Engineer: The target is glutaredoxin from a Gammaproteobacteria bacterium.

Target sequence: MQTKFKVVVYGTKWCIYCIAARRLLKNKKIKYENIIVSNANKRKELELLSGGKTVPQIFINSKPIGGFDQLLSLEENGFLESMLEKS

Starting minibinder: GPPPADAAAMLAFMKAVLLIVMTADISDREMERILRILKRYNPSEFRKFKRVLRYVYREKKKKKKKKKKQ

This is the structural model for those sequences.
């Protein structure tokens, strides 16, 4: 699947950690695509793509980086901005 | 009070705590009390949630500080 966004977040609307991930990206003014995984088939597809069974699953430059904990760690360590500059 | 034991009540409690941290004017002392309660009753189950709370609180304080300088 082609996307215009360097960052893609797969998750649900009301998941606490999905809300936190989206808030982090908004606070950093990072544009992202938000994809709601609403059924079991889409969750299985996400597991195959990401290697993870939980939501959120976050992709940067088409590579899975994990969930909120991993996104926050990248932001805290100052690597998030540099990863987005490497297109 | 102490956090509830069953899964559905625990989720409701976590959502309520998050809402309070997001919307209320919480002092550093009050935030430390919330984190201490979470540590005391279920430290391992709340580890990831405490990271969320700390992040949300930090960002809220940054926005409040910016508004004062403008």

Analyst: Every structure and effect on binding here is a model's prediction, presumably a reasonable guess, but never a measurement.

Engineer: What does K39R+Y55W do? The binder's Lys39 has no steady target contact, while its Tyr55, on helix 3, packs against the target's Leu24, Phe68 and Leu72 and hydrogen-bonds to Asn27.

Analyst: The variant ranks lower than the starting design, which remains the baseline. The model cannot place it reliably, and either substitution could be responsible.

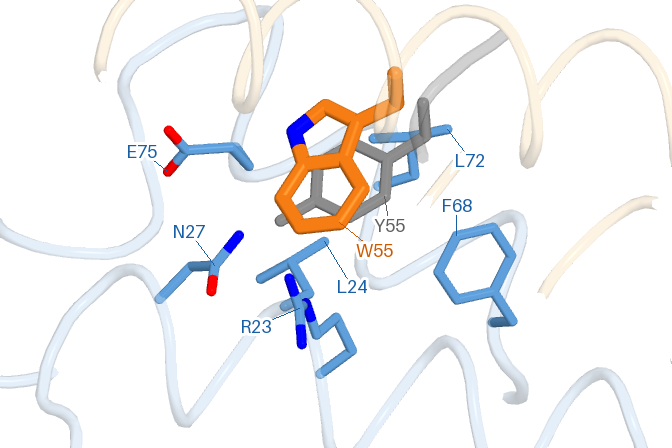
Y55W is shown near target Leu24, Asn27, Phe68 and Leu72, with the old side chain gray, the new one orange and target residues blue. Here and below, any dashes link polar atoms that lie close in one sampled model; only those that persist from model to model count as bonds in the text.

Engineer: And M22L? Met22, on binder helix 1, only grazes the target's Arg23.

Analyst: It is predicted to bind worse, with no dependable docking arrangement. So marginal a contact does little to explain that.

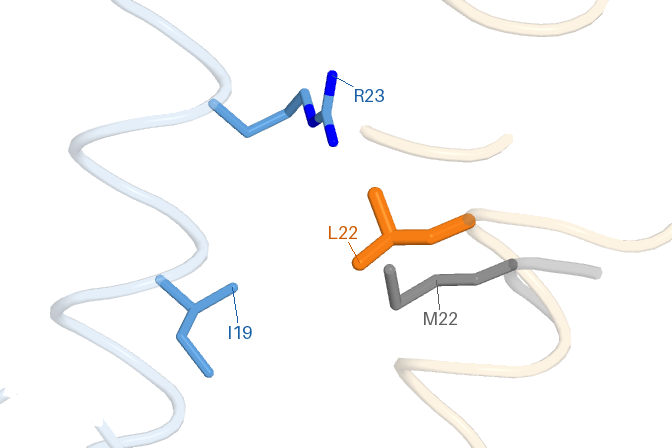
M22L is shown beside target Ile19 and Arg23.

Engineer: What about L18F+F49L? Binder Leu18 on helix 1 and Phe49 on helix 3 both rest against the target's Ile16.

Analyst: The pair is predicted to be tolerated, ranking about level, so the baseline stays. Phe18 reaches target Ile19 as well as Ile16, and Leu49 shifts to Tyr17. Binder Met14 and Lys15 lose Ile16, and Val52 loses target Ala20, so gains and losses may cancel.

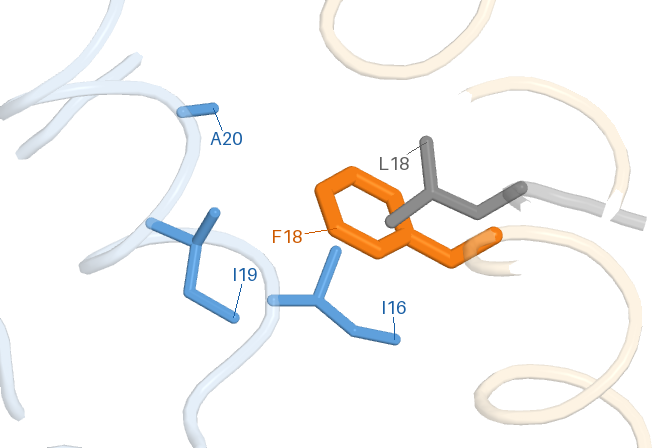
L18F is shown with target Ile16, Ile19 and Ala20.

Engineer: How does M22L+E59D fare? Binder Met22 skims target Arg23, and Glu59, on helix 3, skims target Asn27.

Analyst: The calculation strongly disfavors it and finds no convincing placement. The drop exceeds that of M22L alone, so the shorter acid may add harm, at least in this pairing.

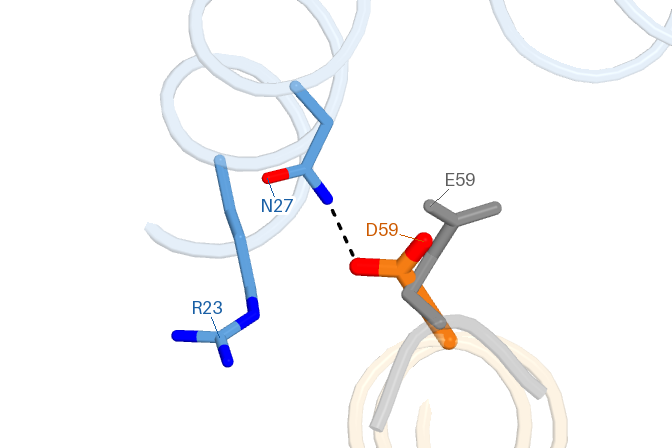
E59D is shown near target Arg23 and Asn27.

Engineer: What about Y55W alone, replacing the binder tyrosine that meets target Leu24, Phe68, Leu72 and Asn27?

Analyst: That is predicted to bind worse, and its position on the target is uncertain. Tryptophan is bulkier and lacks the hydroxyl, so on this baseline it may fit poorly or give up a useful hydrogen bond to Asn27.

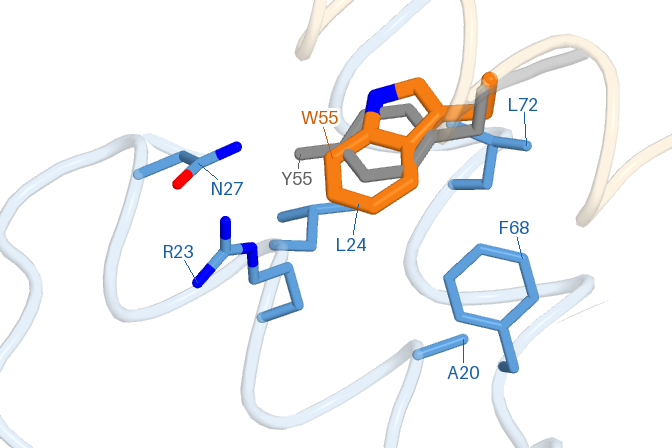
Y55W is shown among target Ala20, Arg23, Leu24, Asn27, Phe68 and Leu72.

Engineer: And P3S+Y55W? That changes the same tyrosine plus binder Pro3, a loop residue with no lasting target contact.

Analyst: It also ranks lower, again without a trustworthy pose. The serine offers no apparent rescue, and the starting design is still the baseline.

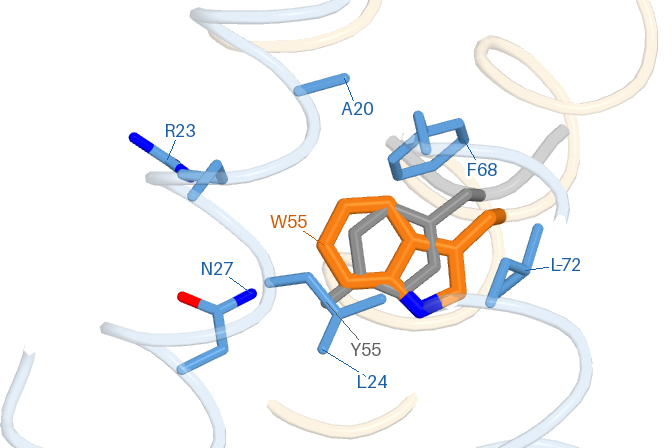
Y55W is shown facing target Leu24, Asn27, Phe68 and Leu72.

Engineer: What happens with L18F+K48R? Binder Leu18 touches target Ile16, and Lys48, on helix 3, lies against target Tyr17 and Asp69.

Analyst: The modelled interaction gets stronger, and this becomes the baseline. Phe18 covers Ile16 and Ile19, although binder Met14 loses Ile16. Arg48 keeps Tyr17 and forms a salt bridge with Asp69. A broader hydrophobic surface and a new charge pair could both help, but neither substitution is isolated.

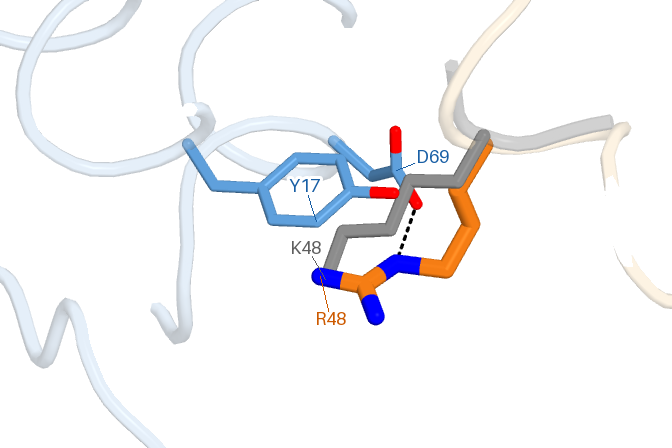
K48R is shown with target Tyr17 and Asp69.

Engineer: How about F49Y+R51F? Binder Phe49 contacts target Ile16. Arg51, also on helix 3, forms salt bridges with target Asp69 and Glu76, hydrogen-bonds to Ser73 and the Asp69 backbone, and leans on Leu72.

Analyst: This is predicted to be very damaging, and no reliable complex emerges. Phenylalanine cannot supply arginine's charge or hydrogen bonds, a plausible cause, though the added hydroxyl at 49 may contribute.

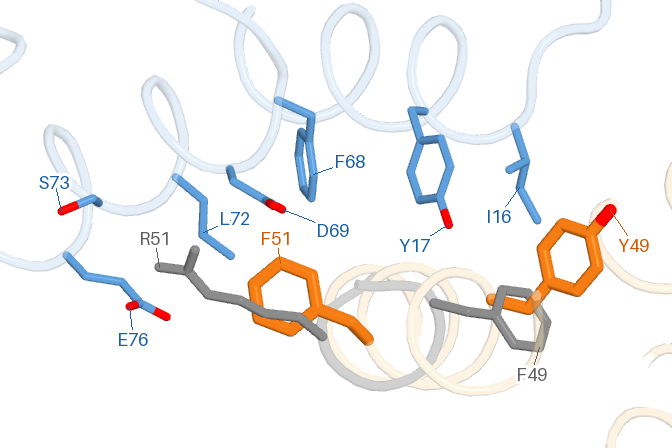
F49Y+R51F is shown with target Ile16, Tyr17, Asp69, Leu72, Ser73 and Glu76.

Engineer: What of Y55E+K63V? Binder Tyr55 has its hydrophobic contacts and its bond to target Asn27, while Lys63 sits near the target's similarly charged Arg23.

Analyst: It ranks far lower, with no credible binding position. Removing the lysine might ease repulsion, but a carboxylate against target Leu24, Phe68 and Leu72 would probably cost much more.

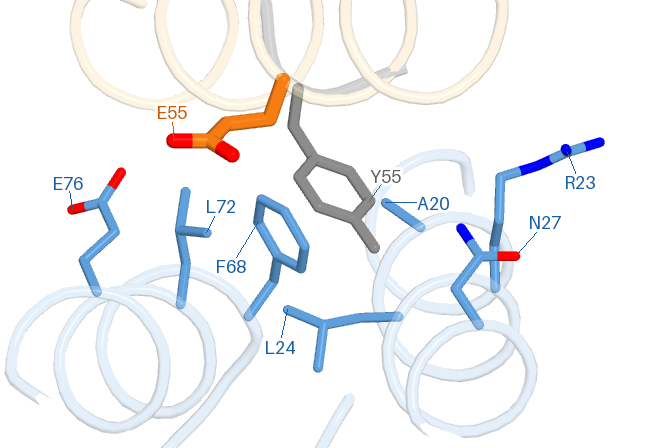
Y55E is shown near target Leu24, Phe68 and Leu72, with the variant laid onto the earlier design's pose.

Engineer: And F49L+R51K? Binder Phe49 sits on target Ile16, and Arg51 holds the polar network with Asp69, Ser73 and Glu76.

Analyst: The variant is predicted to bind much worse and cannot be docked with confidence. F49L was tolerated alongside L18F earlier, so suspicion falls on Lys51. It keeps the charge but lacks the guanidinium group that can engage several partners at once.

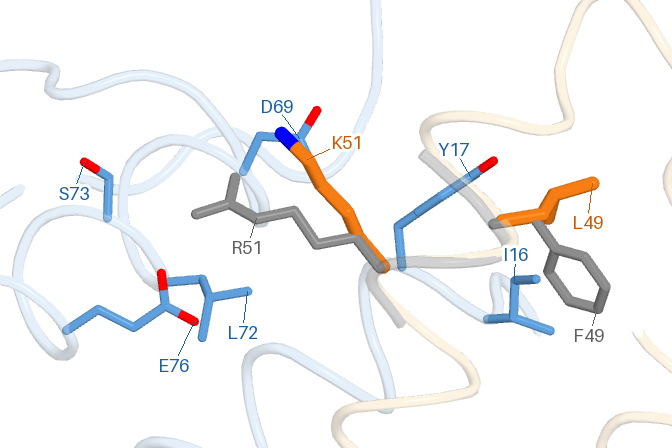
F49L+R51K is shown with target Ile16, Tyr17, Asp69, Ser73 and Glu76.

Engineer: What does K15E+F18H do on helix 1? Binder Lys15 packs against target Ile16, and Phe18 against Ile16 and Ile19.

Analyst: The modelled interaction gets much weaker. Glu15 hardly reaches Ile16, and His18 keeps Ile16 but loses Ile19. Both changes seem to thin the hydrophobic cover on this patch.

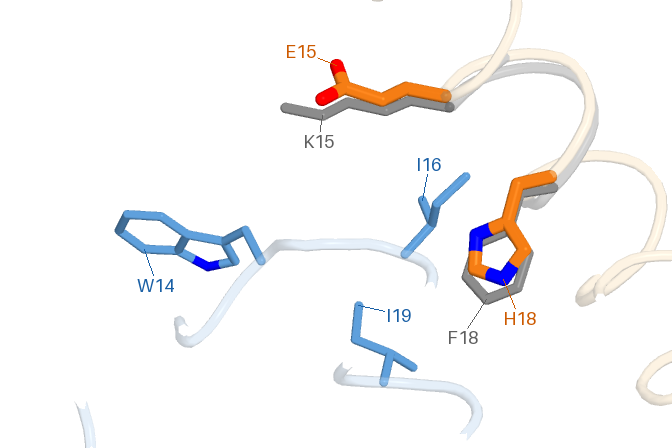
K15E+F18H is shown with target Trp14, Ile16 and Ile19.

Engineer: And F18Q alone, replacing the binder ring that spans those two isoleucines?

Analyst: It is heavily disfavored by the calculation. Gln18 touches Ile16 and hydrogen-bonds to the backbone of target Trp14, but leaves Ile19. Binder Met22 picks up Ile19, Val52 trades Ala20 for Ile16, and Lys15 loses Ile16. The new hydrogen bond apparently cannot make up for the lost nonpolar ring.

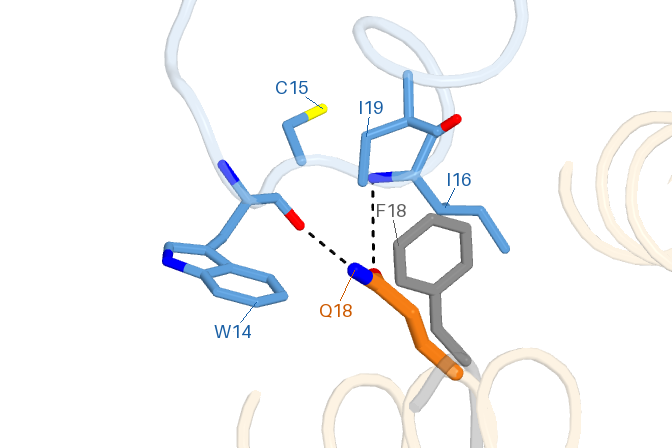
F18Q is shown with target Trp14, Cys15, Ile16 and Ile19, with the old binder laid onto the new pose.

Engineer: How does V52W+Y55E come out? Binder Val52, on helix 3, nestles against target Tyr17, Ala20 and Phe68, and Tyr55 meets Leu24, Phe68, Leu72 and Asn27.

Analyst: Far lower in the ranking, with no settled pose. Glutamate again brings charge to a hydrophobic surface, and tryptophan may be too large at 52. Their effects cannot be separated.

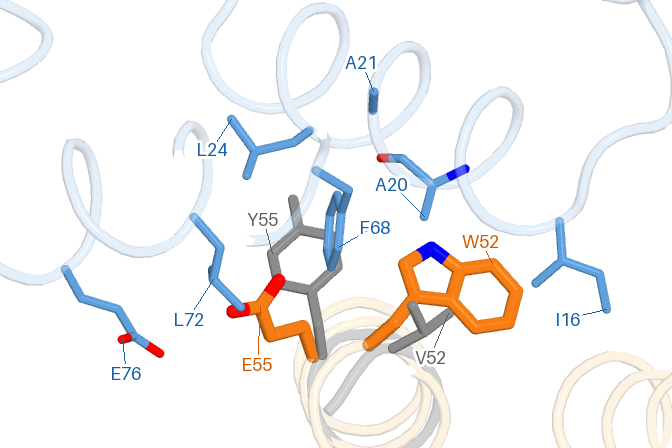
V52W+Y55E is shown near target Ile16, Ala20, Leu24, Phe68 and Leu72, with the variant laid onto the earlier design's pose.

Engineer: What about V52L, at the same binder site facing target Tyr17, Ala20 and Phe68?

Analyst: It is predicted to be advantageous and joins L18F+K48R in the baseline. Leu52 keeps Tyr17 and Phe68 and contacts Ile16 in place of Ala20. A slightly longer aliphatic chain probably fills this space better, even though binder Tyr55 loses its hydrogen bond to target Asn27.

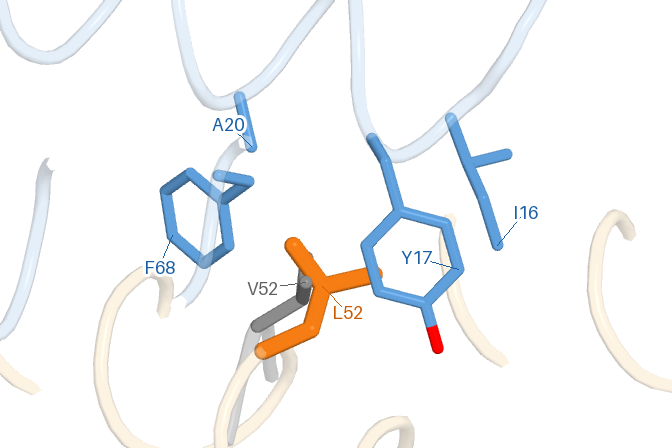
V52L is shown with target Ile16, Tyr17, Ala20 and Phe68.

Engineer: And R51M? Binder Arg51 still engages target Asp69, Leu72, Ser73 and Glu76.

Analyst: The variant is predicted to bind worse. Met51 only brushes Asp69 and Leu72, and the salt bridges and hydrogen bonds are gone. This single change suggests that arginine's polar end matters, and that a long flexible chain is not enough.

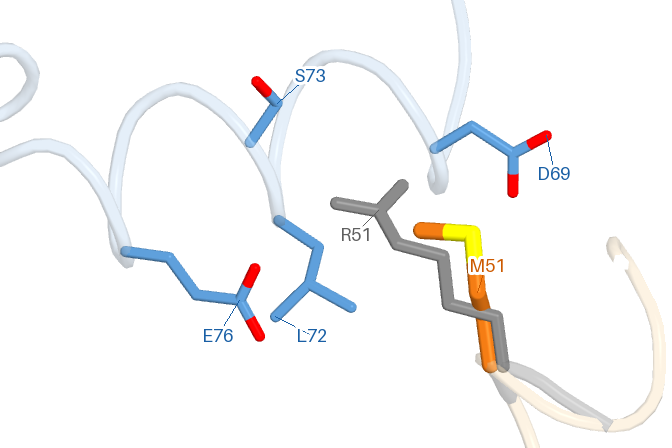
R51M is shown with target Asp69, Leu72, Ser73 and Glu76.

Engineer: What does F49M+E59Q do? In this baseline, binder Phe49 contacts target Ile16 and has a backbone hydrogen bond with Tyr17, while Glu59 hydrogen-bonds to target Asn27.

Analyst: The modelled interaction weakens, so the baseline stands. Met49 keeps both contacts, but Gln59 scarcely reaches Asn27, and binder Arg58 loses its salt bridges with target Glu75 and Glu76. Those polar losses may explain the drop, though neither substitution can be singled out.

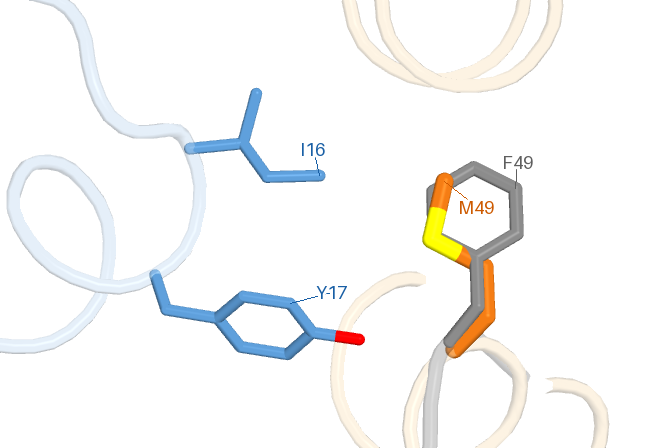
F49M is shown with target Ile16 and Tyr17.

Engineer: And L38A+Y55W? Binder Leu38, on helix 2, makes no steady target contact, and Tyr55 now just packs against target Leu24, Phe68 and Leu72.

Analyst: The calculation favors it, making it the baseline. Trp55 keeps those contacts and adds target Ala20 and Arg23, while Ala38 stays off the interface and binder Arg58 loses target Glu75. Y55W ranked lower on the starting design, so context evidently matters. Perhaps Leu52 alters the fit, or tyrosine costs less to replace once its Asn27 bond is gone. An indirect effect of Ala38 is also possible.

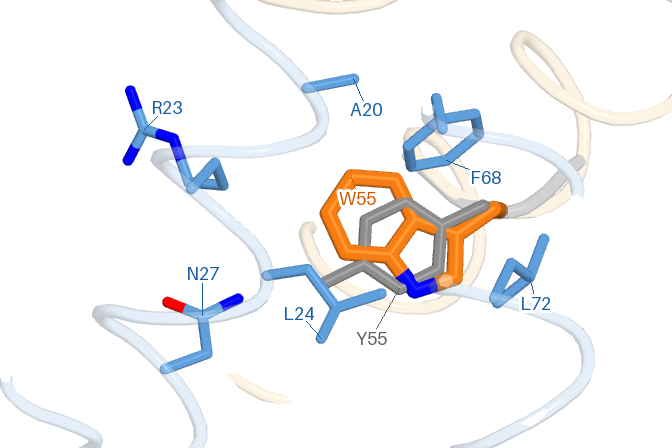
Y55W is shown against target Ala20, Arg23, Leu24, Asn27, Phe68 and Leu72.

Engineer: Which design is best overall?

Analyst: The one carrying L18F+L38A+K48R+V52L+Y55W. It is predicted to bind far better than the start, with a confidently modelled interface.

Final sequence: GPPPADAAAMLAFMKAVFLIVMTADISDREMERILRIAKRYNPSEFRRFKRLLRWVYREKKKKKKKKKKQ

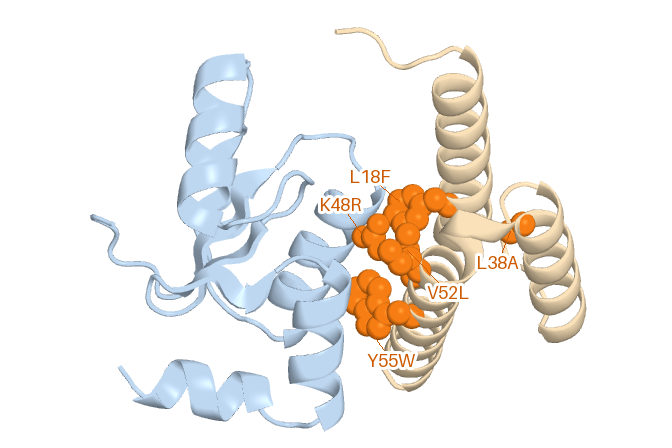
The final complex is shown with the target pale blue, the binder pale orange and side chains that differ from the start as orange spheres.

Engineer: So what does this target want from a binder?

Analyst: The predictions favor hydrophobic packing flanked by arginines. On binder helix 1, that means phenylalanine at 18 over target Ile16 and Ile19. On helix 3, it means Phe49 against Ile16, leucine at 52 against Ile16, Tyr17 and Phe68, and an aromatic at 55 over Leu24, Phe68 and Leu72. Tryptophan is favored there only alongside the other retained substitutions.

For the target's acidic residues, the calculation prefers binder Arg51, bridging Asp69 and Glu76. The best design also pairs binder Arg48 with Asp69, Arg58 with Glu76 and Glu59 with Asn27, though their individual worth is less certain.

The predictions argue against replacing Arg51, even with lysine, against polar residues at 18 and against leucine at 22. Glutamate at 55 and tryptophan at 52 also look unfavorable, although both appear only in paired substitutions.